Engineer: The target is the DNA-binding transcriptional regulator YiaG, from Alphaproteobacteria.

Target sequence: MTITPYHYTECGLDDVWIEGIELHVDLAGKAVYRIPNFPGLHREIARSIVCDGVGMTGPELRFLRTELGLTQQELGNILHVEALTISRWERGENPIHQNAMTVIRLLAVERLKLEEIGIERISRQSVSDAKSARVVVDGTDPENYRAQRKVA

Starting minibinder: SPDPDLYEVIEVESDDPDEAFQEVFDRTREAVERITGDPGVMPPPDPDDSPADVFNQLMNRGGRINLDMVVSEDRIVLRAIIRKN

Predicted starting complex, target first:
């Protein structure tokens, strides 16, 4: 059985890959992927953005906001900005404010129970220039998804 | 199969992932509102959220919702398993 990495774009991020999931073939001869425990997968992707990421892209902000179950208005209320400001950040029309990156990371740590990171590290990571990286998730144990960032 | 006394299962199959994401969200939101008795527990998404954004809003809801996906080039199956307690 050949295991082929899955390009996971359904989360709205364009460079996330899941390794170690078993490829199957259906009755029509087409490749089929079975991906269990999406909450665990998403929590690990969120951990990678919060704990290992540098800066934050608009799509990453949108991912964290929706992972936290917040509307743009609700996040705007937390950050003391308008919903339209959040929308513009998420679409890449304006740069995300560094203090906003810090607050959303802290909120994610609290609500998603992400451990082992303090505010000083979060502040250092919340820089204006996002650094793009491929996120590769080890999916061999769906009860323990683990992501690594691969910098180009 | 999950014990129906403890879990509610929602399964959506479609050849259009956008339709599947929207349908599984709508049905899961309705189920969670019914189970919890709280009509505001999962607010509606922003009008400009994409189907992917809608799908992402199901994750990490206090361990109440688990979700599995089976996907191919022309078919998607989403299965939400919702804890009743």
């Amino acid at each position: 059985m050949t295991i082929t990495p899955y390009h996971y774009t359904e989360c709205g991020l364009d460079d996330v890959w899941i390794e170690g999931i078993e490829l199957h073939v259906d009755l029509a001869g087409k490749a089929v992927y079975r991906i269990p425990n999406f909450p665990g997968l998403h929590r690990e992707i969120a951990r990678s953005i919060v704990c290992d990421g540098v800066g934050m892209t608009g799509p990453e902000l949108r991912f964290l906001r929706t992972e936290l179950g917040l509307t743009q208005q609700e996040l705007g209320n937390i950050l003391h900005v308008e919903a339209l400001t959040i929308s513009r950040w998420e679409r890449g029309e304006n740069p995300i404010h560094q203090n906003a990156m810090t607050v959303i990371r802290l909120l994610a740590v609290e609500r998603l129970k992400l451990e082992e990171i303090g505010i000083e590290r979060i502040s250092r990571q919340s820089v204006s220039d996002a650094k793009s990286a491929r996120v590769v998730v080890d999916g061999t144990d769906p009860e323990n998804y683990r992501a690594q960032r691969k910098v180009a | 199969s999950p014990d129906p006394d403890l879990y509610e299962v929602i399964e959506v199959e479609s050849d259009d992932p956008d339709e599947a994401f929207q349908e599984v969200f709508d049905r899961t939101r309705e189920a969670v509102e019914r189970i919890t008795g709280d009509p505001g527990v999962m607010p509606p998404p922003d009008p400009d959220d994409s189907p992917a954004d809608v799908f992402n809003q199901l994750m990490n809801r206090g361990g109440r919702i688990n979700l599995d996906m089976v996907v191919s080039e022309d078919r998607i199956v989403l299965r939400a398993i919702i804890r009743k307690n």

Analyst: All structures here are predicted, and the binding outcomes are computed from them, not measured.

Engineer: The binder's loop residue Asp46 forms a salt bridge with target Arg65, touches Thr71 and Gln72, and hydrogen-bonds to the Gln72 backbone. What does Asp46→Pro do?

Analyst: The variant ranks lower than the start, our baseline. Proline touches only target Thr71, and binder Asp49 also loses its bridge to Arg65. Either the missing charge or a constrained backbone could be responsible.

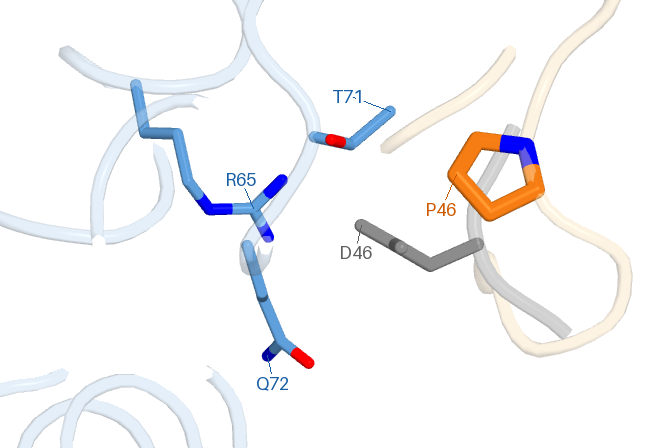
Asp46→Pro, with the old side chain gray, the new one orange, and target Arg65, Thr71 and Gln72 blue. Throughout, dashed lines are the polar contacts of just the one model drawn; the text goes by what most predictions agree on, which may be fewer bonds.

Engineer: In the binder's second helix, Asn56 touches target Cys11 and His42 and hydrogen-bonds to the Cys11 backbone. How does Asn56→Leu fare?

Analyst: Predicted affinity falls sharply. Leucine lies against target Phe38 and His42, but the hydrogen bond is gone, and binder Phe55 leaves Phe38. This spot probably needs a polar side chain.

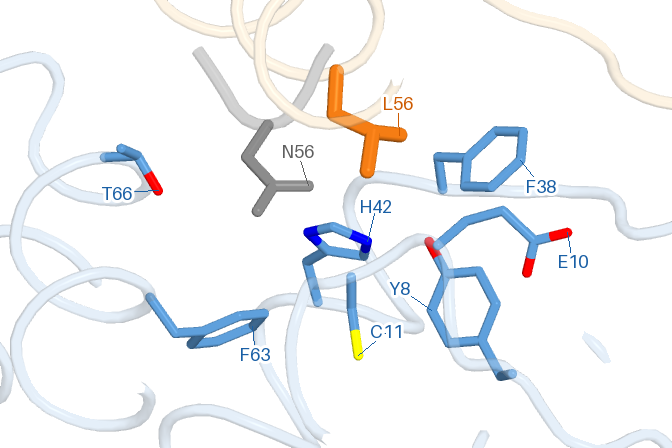
Asn56→Leu beside target Cys11, Phe38 and His42.

Engineer: Back at binder Asp46, next to target Arg65, Thr71 and Gln72, what about Asp46→Thr?

Analyst: It ranks about level with the baseline. Threonine makes no lasting target contact, and binder Asp49 again loses Arg65. Those salt bridges therefore look dispensable here, which points to backbone constraint as proline's problem.

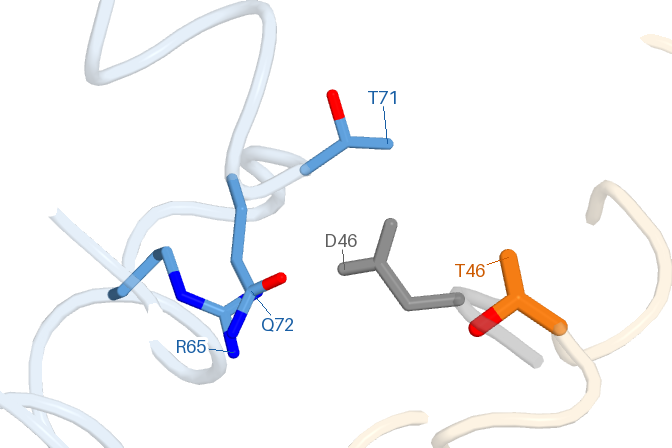
Asp46→Thr near target Arg65, Thr71 and Gln72.

Engineer: Asp68, on the binder's second strand, rests on target Pro36 and hydrogen-bonds to the Asn37 backbone. What follows from Asp68→Gln?

Analyst: Predicted affinity decreases greatly. Glutamine finds no stable partner, and binder Leu67 loses its backbone hydrogen bond to target Phe38. The pairing between the chains may loosen at this end.

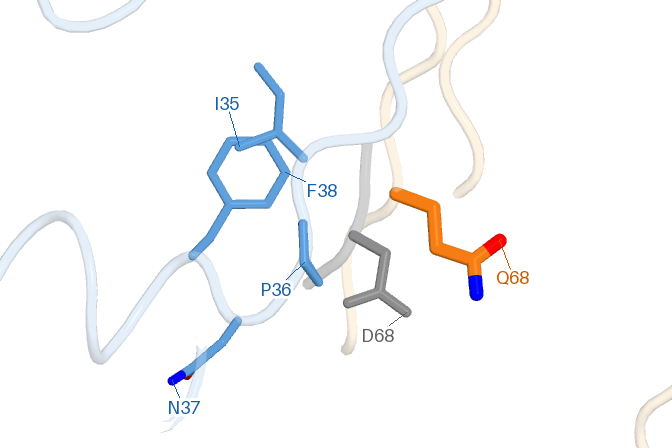
Asp68→Gln with target Pro36, Asn37 and Phe38.

Engineer: And Asp68→Trp, at that same site by target Pro36 and Asn37?

Analyst: This replacement is predicted to be tolerated, without a gain. Tryptophan gives up the Asn37 hydrogen bond but lies against target Arg34 and Pro36. Keeping contact around Pro36 may matter more than keeping the charge.

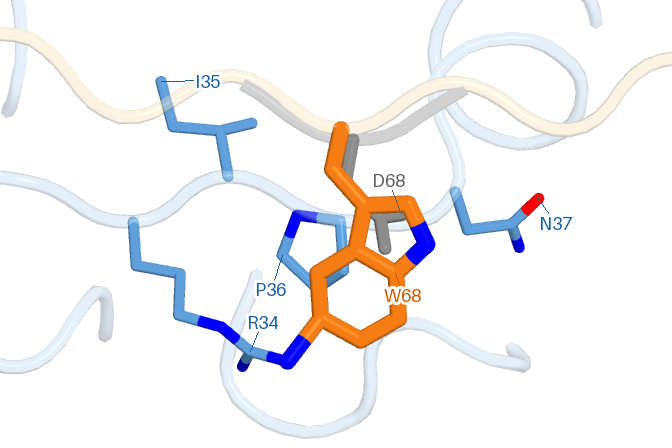
Asp68→Trp with target Arg34, Pro36 and Asn37.

Engineer: Further along the binder strand, Val70 touches target Arg34. How does Val70→Glu compare?

Analyst: Predicted affinity is essentially unchanged, so valine stays. Glutamate keeps the contact and adds a salt bridge to Arg34. The attraction may only repay the cost of drawing both charges away from water.

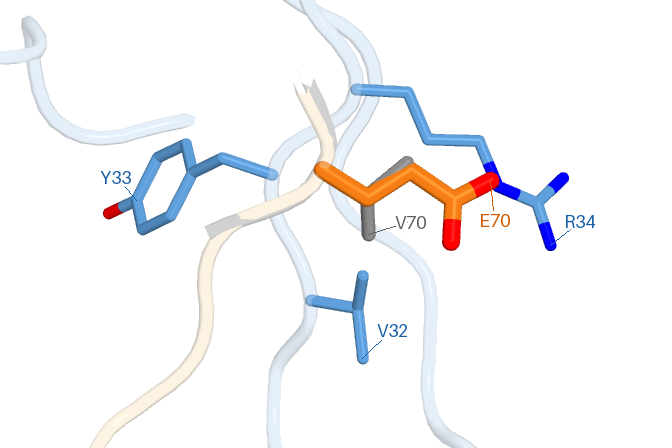
Val70→Glu alongside target Val32, Tyr33 and Arg34.

Engineer: Met59, in the binder's second helix, sits against target Phe38, Pro39, His42 and Glu67. What happens with Met59→Gln?

Analyst: The variant ranks far worse. Glutamine hydrogen-bonds to target His42 and Glu67 but loses Pro39, while the binder strand loses its Pro36 contact and its backbone bond to Phe38. Polar bonds apparently cannot substitute for methionine's nonpolar packing.

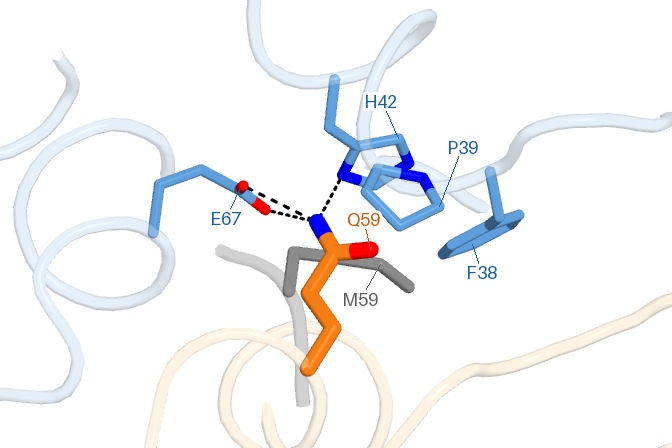
Met59→Gln among target Phe38, Pro39, His42 and Glu67.

Engineer: Its binder neighbor Asn60 hydrogen-bonds to target Glu67 and touches Leu112. What about Asn60→Val?

Analyst: Predicted affinity decreases. Valine holds neither contact. Its side chain cannot hydrogen-bond, and its branching near the backbone suits helices poorly, so both features may contribute.

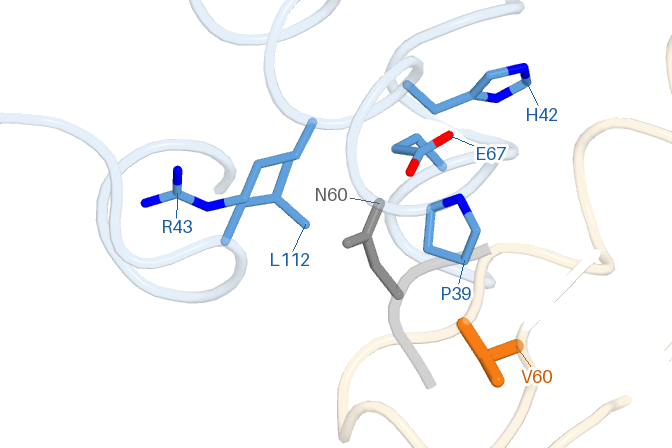
Asn60→Val near target Glu67 and Leu112.

Engineer: On the binder strand, Met69 pairs its backbone with target Ile35 and touches Phe38. How does Met69→Phe do?

Analyst: It ranks much like the baseline. The ring meets target Tyr8, Glu10 and Ile35 instead of Phe38, and the backbone bond survives. That looks like an even exchange of packing.

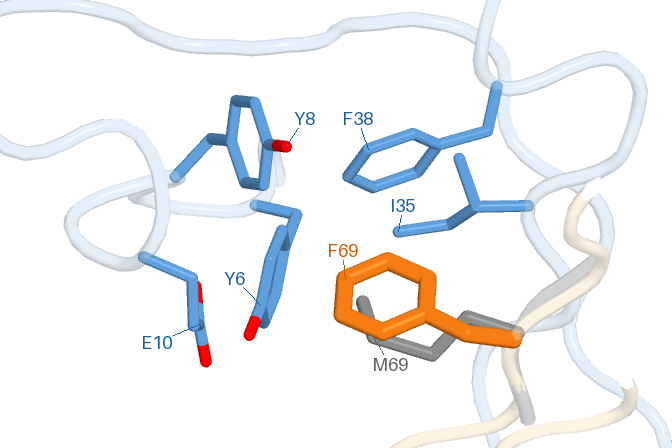
Met69→Phe with target Tyr8, Glu10, Ile35 and Phe38.

Engineer: And Met69→Trp, starting from the same contacts with target Ile35 and Phe38?

Analyst: Predicted affinity falls steeply. Tryptophan reaches target Tyr8, Glu10 and Phe38, but the backbone bond to Ile35 disappears. The larger ring probably pushes the paired strands apart.

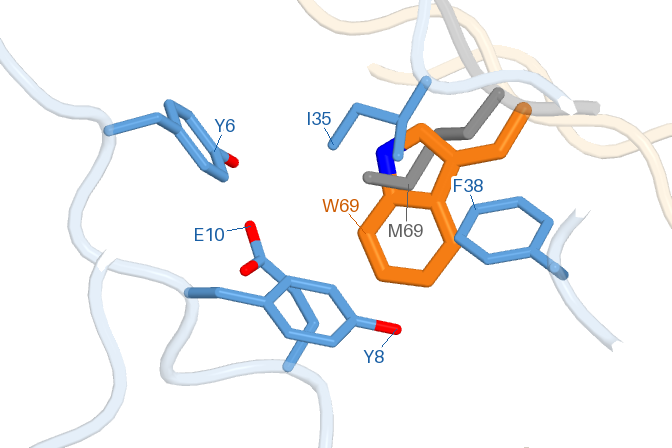
Met69→Trp with target Tyr8, Glu10, Ile35 and Phe38.

Engineer: What does Met69→Ile do in that position beside target Ile35 and Phe38?

Analyst: It is predicted to be tolerated, and the start remains the baseline. Isoleucine keeps both the Ile35 backbone bond and the Phe38 contact. The site seems to accept various hydrophobic shapes, provided the strands stay paired.

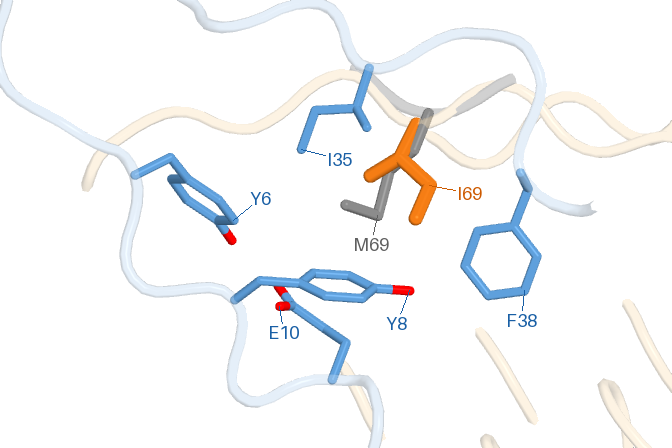
Met69→Ile beside target Ile35 and Phe38.

Engineer: Glu73, in the binder loop after that strand, only grazes target Ala31. What comes of Glu73→Tyr?

Analyst: Predicted affinity rises, and this variant becomes the baseline. Tyrosine lies against target Lys30, whose long hydrocarbon stem suits an aromatic ring, and may anchor the strand's end. Distant contacts shift too: binder Asn56 trades target Cys11 for hydrogen bonds to His42 and Thr66, and binder Asp49 takes over from Asp53 in bridging to target Arg62. The gain may not be wholly local.

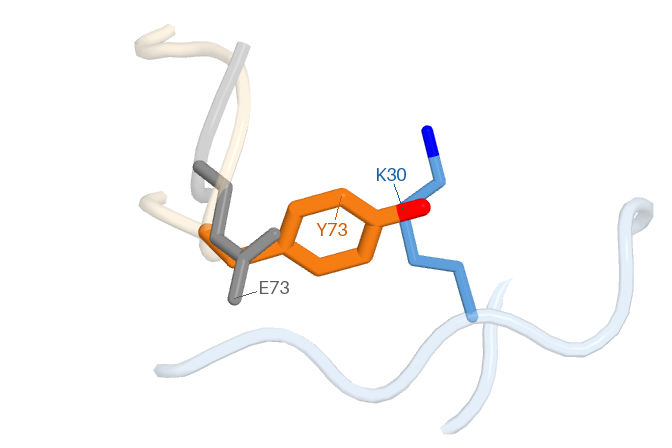
Glu73→Tyr next to target Lys30.

Engineer: With Tyr73 carried forward, binder Met69 touches target Tyr6, Tyr8, Glu10 and Phe38 and still pairs with Ile35. What about Met69→Glu?

Analyst: The variant ranks worse. Glutamate keeps the backbone bond but loses the target tyrosines and sits close to the negative Glu10. Repulsion and poorer nonpolar packing are the likely costs.

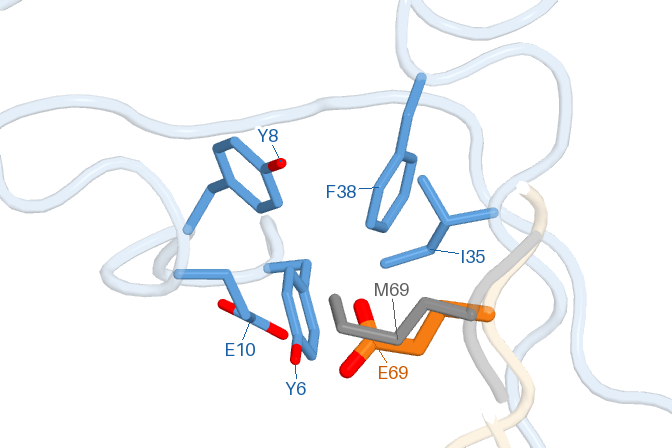
Met69→Glu among target Tyr6, Tyr8, Glu10, Ile35 and Phe38.

Engineer: The binder's loop residue Asp48 hydrogen-bonds to target Gln72 and Ser87 and forms a salt bridge with Arg91. How does Asp48→Glu rank?

Analyst: Far lower. Glutamate keeps those bonds and adds a bridge to target Arg62, but approaches the negative Glu90. Meanwhile, binder Asp49 loses Arg62, and binder Asn56 loses its bonds to target His42 and Thr66. The extra length may upset the polar network, though the contacts do not clearly explain so large a drop.

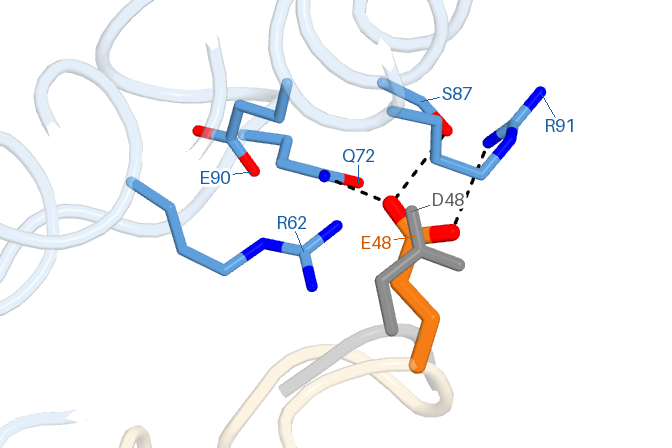
Asp48→Glu with target Arg62, Gln72, Ser87, Glu90 and Arg91.

Engineer: Gln57, in the binder's second helix, touches target Thr66 and Leu70. What is the effect of Gln57→Ile?

Analyst: The replacement is predicted to be advantageous and joins Tyr73 in the baseline. Isoleucine sits against target Thr66 and Gly69, and binder Asp48 gains a bridge to target Arg62. A hydrophobic side chain plausibly fits well over the backbone that glycine leaves exposed.

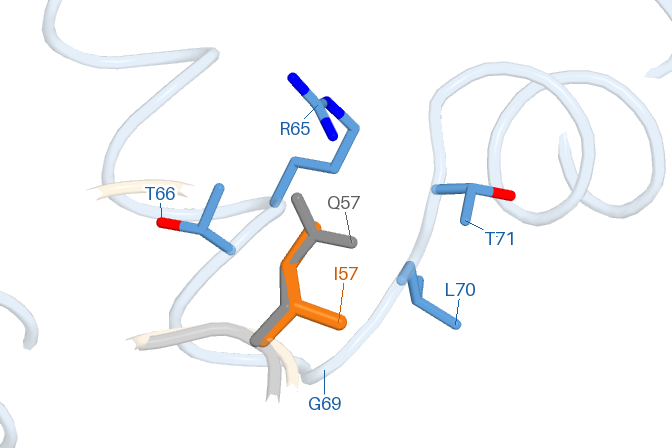
Gln57→Ile beside target Thr66, Gly69 and Leu70.

Engineer: From binder Ile57, on target Thr66 and Gly69, where does Ile57→Thr lead?

Analyst: To a large decrease in predicted affinity. Threonine retains only Thr66, and binder Asp48 and Asp49 lose their bridges to target Arg62. Threonine is branched too, so isoleucine's reach and nonpolar surface probably matter more than branching.

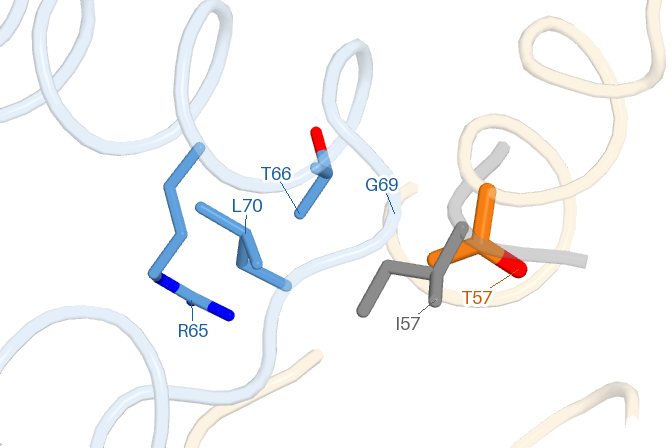
Ile57→Thr beside target Thr66 and Gly69.

Engineer: In this baseline, binder Asp46 bridges to target Arg65, touches Gln72 and hydrogen-bonds to its backbone. What does Asp46→Pro do here?

Analyst: It is predicted to be severely damaging. Proline touches target Thr71 and Gln72 without those polar bonds. Far away, binder Met69 loses target Tyr6, and binder Tyr73 loses target Lys30. Since threonine is tolerated in the starting design, a constrained loop that shifts the whole binder is a plausible cause.

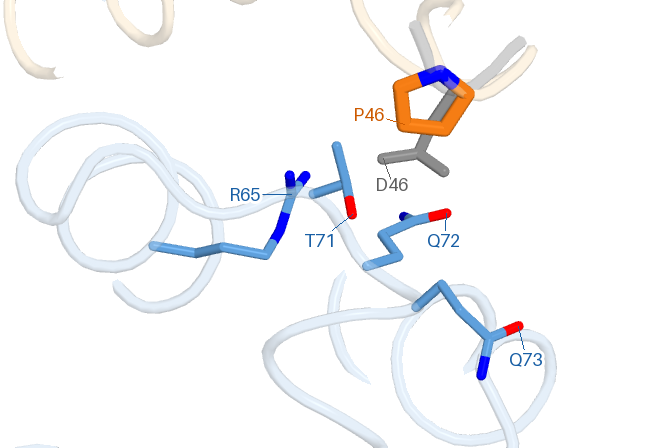
Asp46→Pro near target Arg65, Thr71 and Gln72.

Engineer: Which design ranks best overall?

Analyst: The one carrying Glu73→Tyr and Gln57→Ile. It ranks far higher than the start, and its interface is predicted with confidence.

Final sequence: SPDPDLYEVIEVESDDPDEAFQEVFDRTREAVERITGDPGVMPPPDPDDSPADVFNILMNRGGRINLDMVVSYDRIVLRAIIRKN

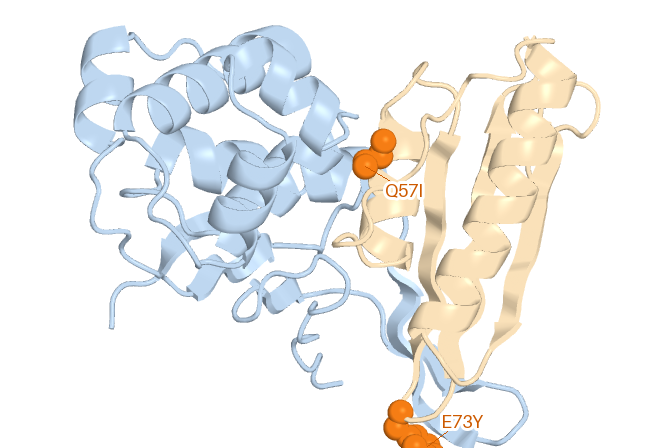
The final complex, with the target pale blue, the binder pale orange, and the changed binder side chains Ile57 and Tyr73 as orange spheres.

Engineer: What does this target want from a binder?

Analyst: The predictions favor a binder strand whose Leu67, Met69 and Val71 backbones pair with the target between Tyr33 and Phe38. Binder position 69 suits methionine, isoleucine or phenylalanine, position 68 a residue that keeps contact with target Pro36, and position 73 a tyrosine against target Lys30.

On the binder helix, they favor hydrophobic Ile57 over target Thr66 and Gly69, hydrophobic Met59 against target Phe38 and Pro39, and hydrogen-bonding asparagines at 56 and 60. The binder's acidic loop meets target Arg62, Arg65 and Arg91, with the shorter aspartate preferred at binder position 48.

They disfavor binders with proline at 46, tryptophan or a negative charge at 69, glutamine at 68, polar residues at 57 or 59, or nonpolar ones at 56 or 60. An added salt bridge or hydrogen bond does not by itself mean higher predicted affinity, especially when packing or strand pairing is lost in exchange.